Scientist: The target is a transcription elongation factor from an unclassified Candidatus Bathyarchaeota archaeon, possibly just one domain: MGRRRRKVVKIVKKKLPVFFLCPRCGKNAVRVIMNKKLGRASVICGFCNLSASFEISPTMAPVDAYCLFVDNYYGMGGHEEVAAREG

The starting binder is an antibody Fv: VH: EVQLVESGGGLVQPGGSLRLSCAASGFTLSDYFMHWVRQSPGKGLEWVARIIASEGDTRYADSVKGRFTISADTSKNTAYLQMNSLRAEDTAIYYCSRSLAKYYNDFGYWGQGTLVTVSS VL: DIQMTQSPILLSASVGDRVTITCRASQDVIFGLAWYQQRTNGSPRLLIYSVNNLQSGVPSRFSGSRSGTDFTLTISSLQPEDIADYYCQQSELFPFTFGAGTKVEIK

Predicted structure:
């Protein structure tokens, strides 16, 4: 439909995907899919296929699920060298 | 390192009760989902119960609902399974398991198991 | 409940063979699929989580894949220490359910 540029409302058959930085490969290719009815999130890097499905709380936003995905990656032995903050 | 040590198994008559303990070390129990999973020749591996100690959330398999209670004592870093009204089909090795990671339900770490035998 | 139908029940192979074990889920489990190894007198050990992610410390000859609701554990070159029972498990929906297991032996 041709109205999407003149009117932000409305034509919304799809939303642009939000991609996050992958903790393993470094590409902005991580997508989060939230299923609030089932209380689950599915997260996958479209480049390197690092993935997980896990429970979410009712108040989690996609960025919260992404942060959990990243924190769990580092906690499961994904201790790759990461740029440290000022020491 | 993550360690889980189950205890409290034994022989009990039908209708009896047992309380299993799972002593956890190497991690803070309230940071992870904790599970009981049992294994028997007739049913293989069967998930029994889960607790999210930080939230008090508990879930049970239908076969044990109303008879078993999962709980945790975060000050002792220990999970428990209170088993009441035991039946012959509850005979199994009972494993305590910690989720692989926060909010995951994969069974990332397992104890050695404790045998529960329910027999007349 | 999601049923996990695992095959074969028994698998005999030679050292060095490529071995595959299959689980079929009765409904979609998205990424909530794991594989476990259990050696004689041992506890289950996580091998693969989220369909195809290798757990730390697991040899790289183990891999997981999917086609629809059919999930496969592959051992690219069977080793003597891989003699064990293998189980798939779905963790997407309650109640979490396991396959019946596959016994792998060396002939």
């Amino acid at each position: 439909m041709g109205r999407r540029r003149r009117k932000v409302v409305k034509i919304v058959k799809k939303k642009l995907p939000v991609f996050f930085l992958c903790p393993r490969c470094g590409k902005n290719a991580v997508r989060v899919i939230m299923n609030k009815k089932l209380g689950r999130a599915s997260v996958i890097c479209g480049f390197c296929n690092l993935s997980a499905s896990f429970e979410i709380s009712p108040t989690m936003a996609p960025v919260d699920a992404y942060c959990l995905f990243v924190d769990n990656y580092y906690g499961m032995g994904g201790h790759e060298e990461v740029a440290a903050r000022e020491g | 390192e993550v360690q889980l040590v189950e205890s409290g198994g034994g022989l009990v008559q039908p209708g009896g009760s047992l309380r299993l303990s799972c002593a956890a070390s190497g991690f803070t129990l309230s940071d992870y989902f904790m599970h009981w999973v049992r294994q028997s020749p007739g049913k293989g591996l069967e998930w029994v119960a889960r607790i999210i100690a930080s939230e008090g959330d508990t879930r049970y398999a239908d076969s044990v609902k109303g008879r078993f209670t999962i709980s945790a004592d975060t000050s002792k870093n220990t999970a428990y399974l209170q088993m009441n009204s035991l039946r012959a089909e509850d005979t199994a090795i009972y494993y305590c398991s910690r989720s692989l990671a926060k909010y995951y339900n994969d069974f990332g770490y397992w104890g050695q198991g404790t045998l529960v035998t329910v027999s007349s | 409940d999601i049923q996990m139908t695992q095959s074969p029940i028994l698998l005999s192979a030679s050292v060095g063979d490529r071995v595959t074990i299959t689980c079929r889920a009765s409904q979609d489990v998205i990424f909530g699929l794991a594989w476990y190894q259990q050696r004689t007198n041992g506890s289950p050990r996580l091998l693969i989580y989220s369909v195809n992610n290798l757990q730390s410390g697991v040899p790289s000859r183990f891999s997981g894949s999917r086609s629809g609701t059919d999930f496969t554990l592959t051992i690219s070159s069977l080793q003597p220490e891989d003699i064990a029972d293998y189980y798939c498990q779905q963790s997407e929906l309650f109640p979490f359910t396991f396959g019946a297991g596959t016994k792998v032996e060396i002939k």

Where does it sit?

Colleague: It spans the target's strands from Arg40 to Glu55 and a helical region around Leu68 and Asn72. The structures are models, so every effect on binding is a prediction, not a measurement. Numbering runs sequentially along each chain; residues marked VH or VL are the antibody's, and the rest are the target's.

Scientist: What about VH A101G/VL N52F? VH Ala101, in CDR-H3, rests against Asn72 and Met76, while VL Asn52, in CDR-L2, grazes Asn49 and Ser51.

Colleague: The pair is expected to enhance affinity and becomes the working design. VH Gly101 only brushes its neighbors, and VL Phe52 reaches toward Ile44. The ring may cover that hydrophobic side chain, but this mutant cannot separate the swaps.

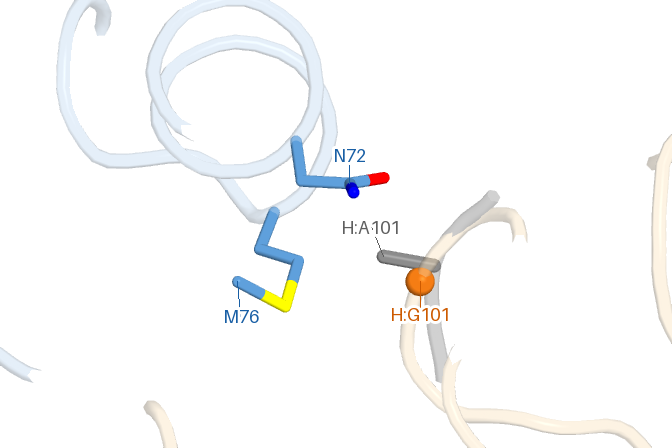
VH A101G beside Asn72 and Met76, with the old side chain gray, the new orange and target residues blue. Each close-up shows one of several predicted models, with close polar atoms joined by dashes; the text counts only contacts that most of the models share.

Scientist: And VL G32S/F96L? VL Gly32, in CDR-L1, skims Ser53, and VL Phe96 has no steady target contact.

Colleague: This is predicted to be advantageous, and both swaps carry forward. VL Ser32 hydrogen-bonds to Arg40 and Ser53, while VL Leu96 stays clear of the target. The added hydroxyl is a plausible cause, though the leucine could contribute indirectly.

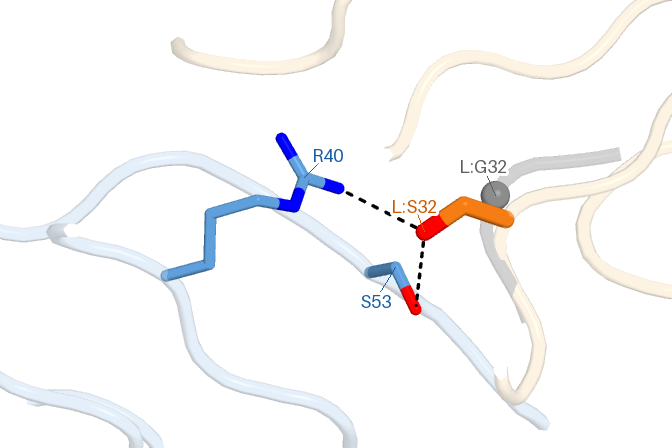
VL G32S with Arg40 and Ser53.

Scientist: VL Phe52 now lies against Ile44 and Asn49. What does reverting it with VL F52N do?

Colleague: That is expected to reduce affinity sharply. The asparagine loses Ile44 and only grazes Asn49, Leu50 and Ser51. Because this swap comes alone, it supports keeping the ring, probably for the surface it buries.

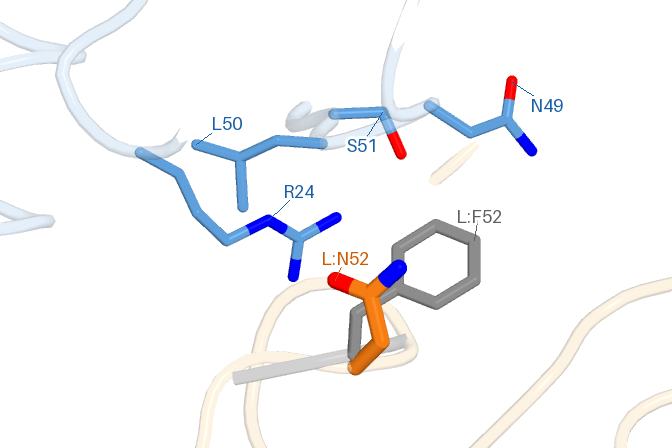
VL F52N near Arg24, Asn49, Leu50 and Ser51, with the old binder overlaid on the new pose.

Scientist: VH Leu100 leans on Met76. How does VH L100D fare?

Colleague: It is predicted to be severely damaging. The aspartate still meets Met76, but a carboxylate likely pays heavily for shedding water beside a nonpolar side chain.

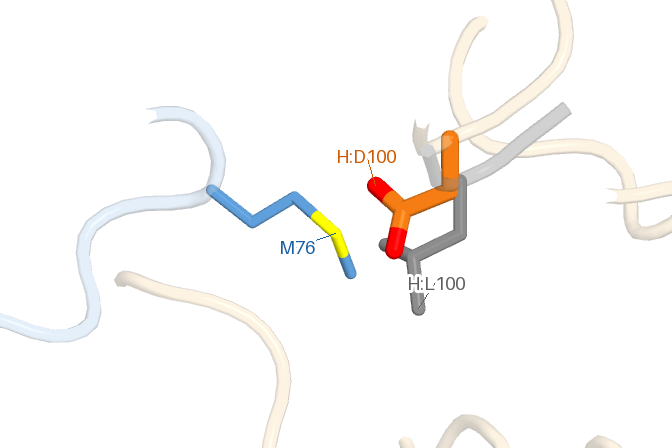
VH L100D beside Met76.

Scientist: Take VH L100P/N105P, replacing that same leucine and an asparagine that hydrogen-bonds to Glu55.

Colleague: The prolines are expected to reduce affinity. VH Pro100 hardly reaches Met76, and VH Pro105 loses the Glu55 bond. Either loss could matter, as could a more constrained loop.

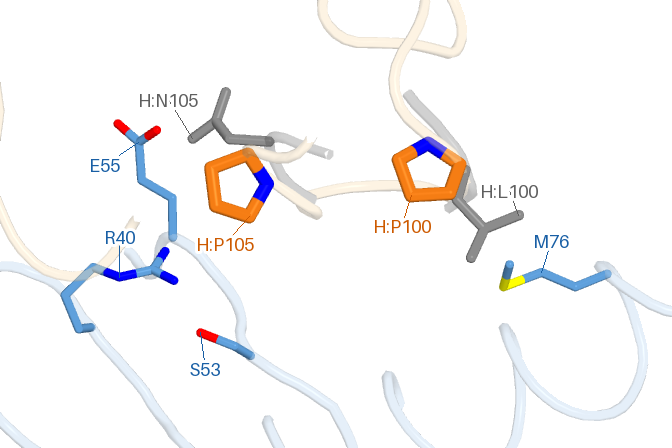
VH L100P/N105P with Arg40, Ser53, Glu55 and Met76.

Scientist: What of VH Y104W/VL E92D? VH Tyr104 contacts Ala52, Phe54, Asn72 and Met76, and VL Glu92, in CDR-L3, forms a salt bridge with Arg40.

Colleague: This mutant is predicted to be damaging. VL Asp92 keeps the bridge, but VH Trp104 loses Asn72, and VL Ser32 loses its bond to Arg40. The larger ring or the shorter acid may disturb the fit.

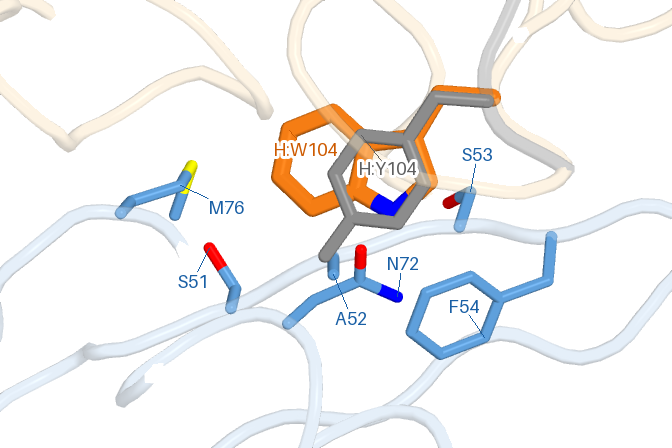
VH Y104W among Ala52, Phe54, Asn72 and Met76.

Scientist: VL Asn53 touches Leu50 and hydrogen-bonds to both the backbone and side chain of Ser51. What happens with VL N53L?

Colleague: The swap is expected to reduce affinity. The pose shifts, with the leucine against Leu50 and Glu80's neighbor Glu81. Its side chain cannot hydrogen-bond, which suggests this strand needs a polar partner.

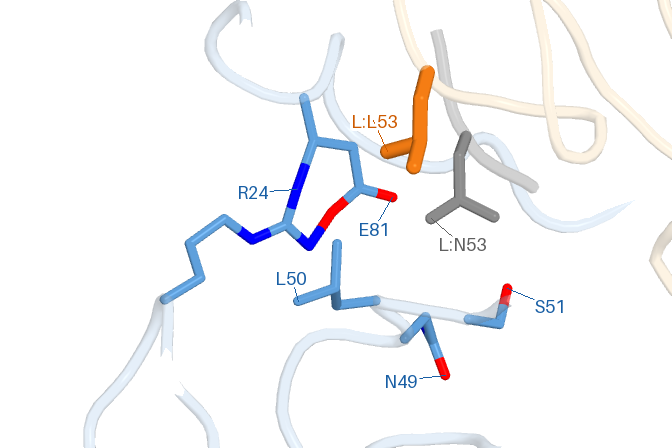
VL N53L near Leu50, Ser51 and Glu81.

Scientist: And VH F33W, where the CDR-H1 phenylalanine sits against Glu55?

Colleague: It is predicted to be damaging. Tryptophan keeps that contact, but VH Tyr103 loses its packing against Glu55, so the extra bulk may displace a neighbor.

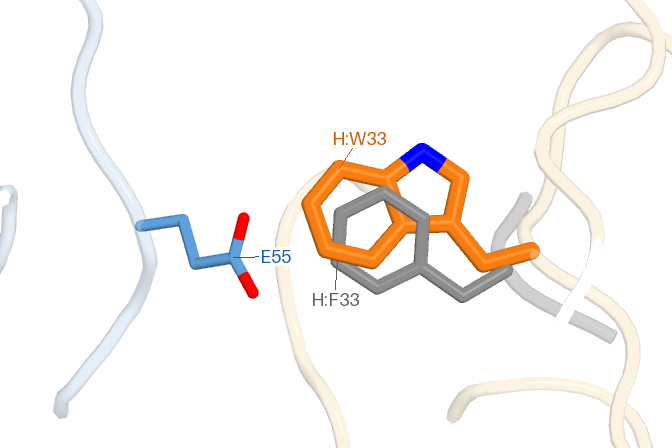
VH F33W beside Glu55.

Scientist: Consider VL F31G/S50G. VL Phe31 covers Ser42 and Ile44; VL Ser50 contacts Ser51 and Ala52, with its backbone hydrogen-bonded to Ser51.

Colleague: These swaps are expected to reduce affinity greatly. No reliable placement emerges, so new contacts cannot be read. Glycines would remove packing surface and loosen both loops, but their separate costs are unknown.

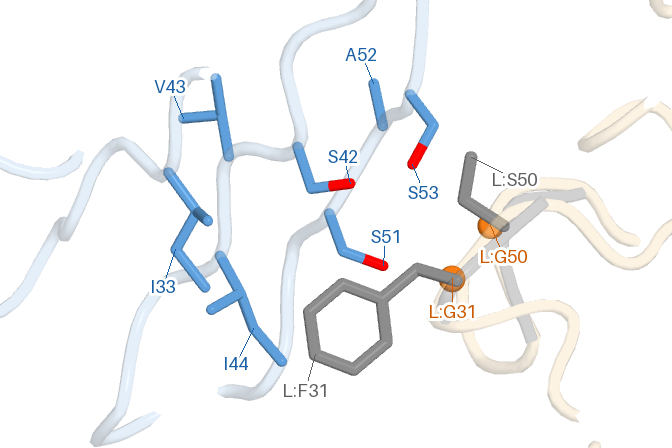
VL F31G/S50G with Ser42, Ile44, Ser51 and Ala52.

Scientist: How about VH K102M/VL F52I? VH Lys102 bonds to Asn72 through its backbone, and VL Phe52 meets Ile44 and Asn49.

Colleague: The combination is predicted to be highly damaging, and the antibody's position is again uncertain. Losing the ring would fit the earlier asparagine result, though removing the lysine's charge may also matter.

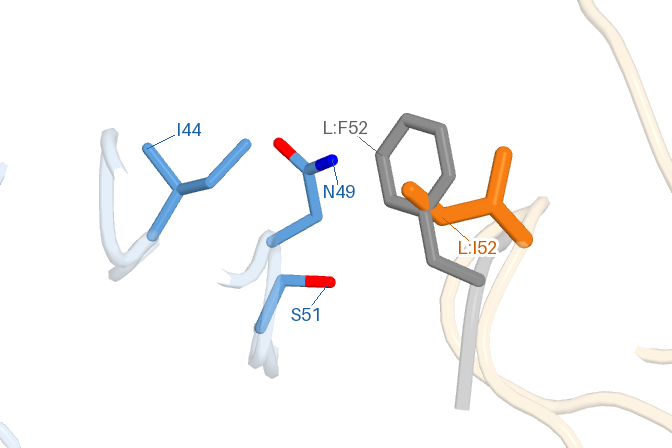
VL F52I near Ile44, Asn49 and Ser51.

Scientist: VL Ser32 hydrogen-bonds to Arg40 and Ser53. What does VL S32H do?

Colleague: Histidine is expected to reduce affinity. It bonds to Ser42 and Ser53 instead, while VL Phe52 comes off Ile44. Its size may push nearby contacts apart.

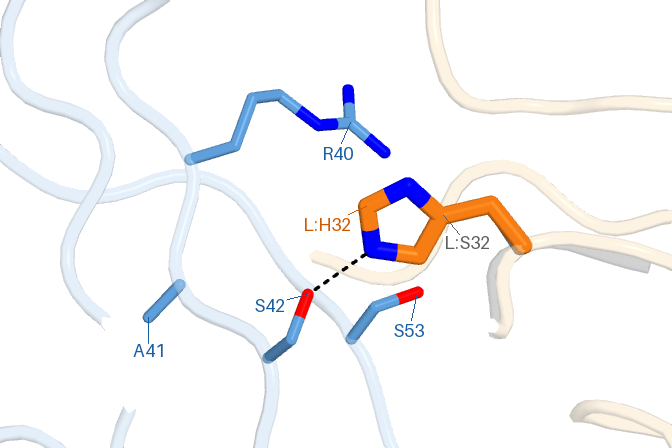
VL S32H with Arg40, Ser42 and Ser53.

Scientist: And VH G101Y/VL E92Q? VH Gly101 brushes Asn72 and Met76, and VL Glu92 pairs with Arg40.

Colleague: That is predicted to be very damaging. Neutral VL Gln92 gives up the salt bridge. VH Tyr101 presses against Asn72, while VH Lys102 loses its bond there and VH Leu100 leaves Met76. Lost charge and crowding are both plausible causes.

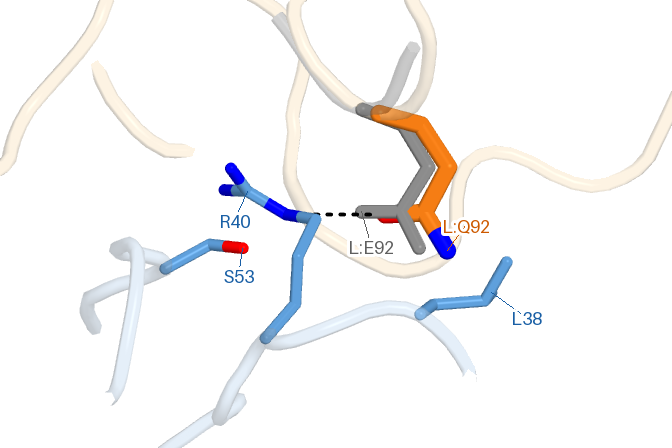
VL E92Q near Leu38, Arg40 and Ser53.

Scientist: What about VH Y104D, replacing the tyrosine that lies among Ala52, Phe54, Asn72 and Met76?

Colleague: It is expected to enhance affinity greatly and becomes the working design. The pose shifts, and VH Asp104 hydrogen-bonds to Asn72 through both backbone and side chain. VH Tyr32 and VH Lys102 gain Gly75, while VH Phe33 and VH Tyr103 let go of Glu55. A short polar residue seems to let the heavy chain settle against the helix in a way the large rings do not.

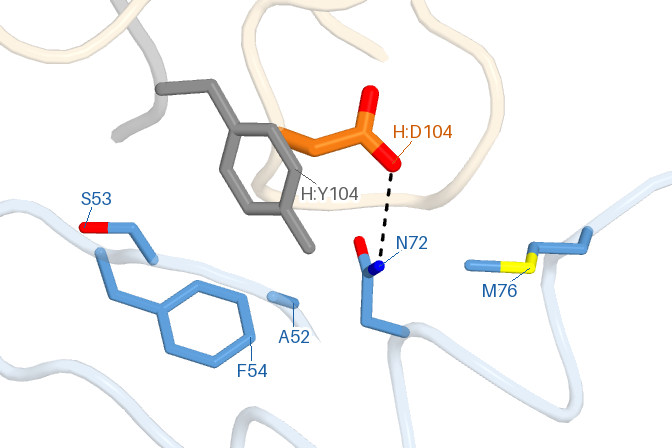
VH Y104D with Ala52, Phe54, Asn72 and Met76.

Scientist: Neither VH Phe27 nor VL Ser56 touches the target steadily. How does VH F27Y/VL S56T compare?

Colleague: The pair is predicted to be tolerated, with little change, so the working design stands. VH Tyr27 has no steady contact and VL Thr56 just skims Gly77, probably too peripheral to matter.

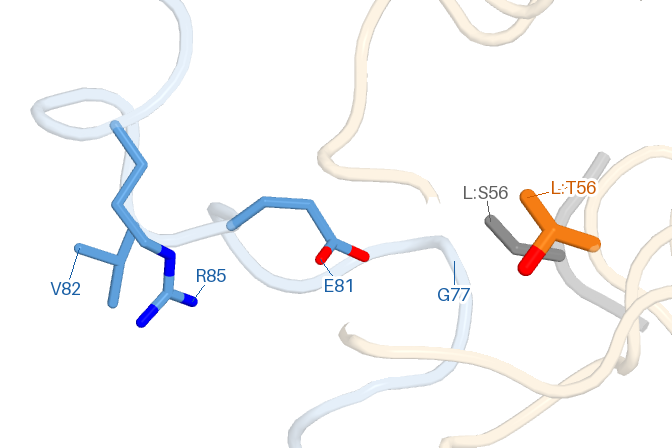
VL S56T near Gly77, Glu81, Val82 and Arg85.

Scientist: And VH K102R/Y103F? Both residues bond to Asn72 through their backbones. VH Lys102 also meets Gly75, and VH Tyr103 nestles against Phe54, Leu68, Asp71 and Asn72.

Colleague: Affinity is expected to stay about the same, and the swaps are not kept. Those contacts all persist, suggesting that the backbone and ring matter more than the tyrosine's hydroxyl or the choice of basic residue.

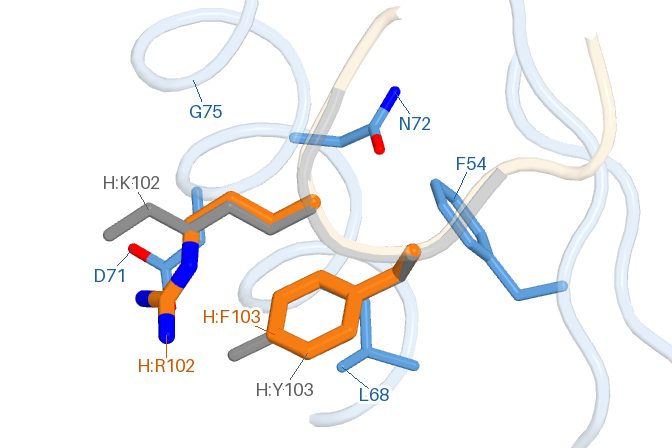
VH K102R/Y103F with Phe54, Leu68, Asp71, Asn72 and Gly75.

Scientist: Which design is best overall?

Colleague: The one carrying VH A101G/Y104D and VL G32S/N52F/F96L, predicted to bind far better than the start, with a confidently modeled interface: VH: EVQLVESGGGLVQPGGSLRLSCAASGFTLSDYFMHWVRQSPGKGLEWVARIIASEGDTRYADSVKGRFTISADTSKNTAYLQMNSLRAEDTAIYYCSRSLGKYDNDFGYWGQGTLVTVSS VL: DIQMTQSPILLSASVGDRVTITCRASQDVIFSLAWYQQRTNGSPRLLIYSVFNLQSGVPSRFSGSRSGTDFTLTISSLQPEDIADYYCQQSELFPLTFGAGTKVEIK

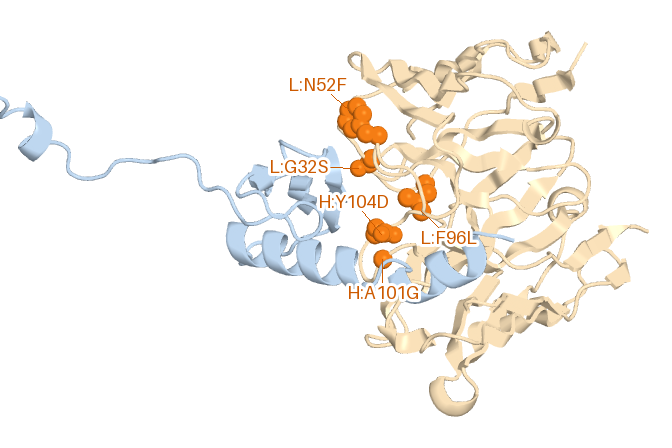
The final complex, with the target pale blue, the binder pale orange and side chains differing from the start as orange spheres.

Scientist: So what does this target want from a binder?

Colleague: On the helical side, the predictions favor a short polar aspartate at VH 104 for Asn72, an aromatic at VH 103 against Phe54 and Leu68, and leucine at VH 100 beside Met76. Lysine or arginine suits VH 102, whose backbone also holds Asn72, and VH Tyr32 meets Gly75.

Along the strands, they favor rings at VL 31 and VL 52, near Ile44 and Asn49, and polar VL Ser50 and VL Asn53 for hydrogen bonds to the target's backbone. Salt bridges join VL Glu92 to Arg40, and VH Arg50 and VH Arg59 to Glu55.

They disfavor an acid at VH 100, leucine at VL 53, losing the ring at VL 52, and added bulk at VL 32 or VH 33. Keeping VH 101 small, VL 92 acidic and CDR-H3 free of new prolines also looks prudent, though that evidence comes only from paired swaps.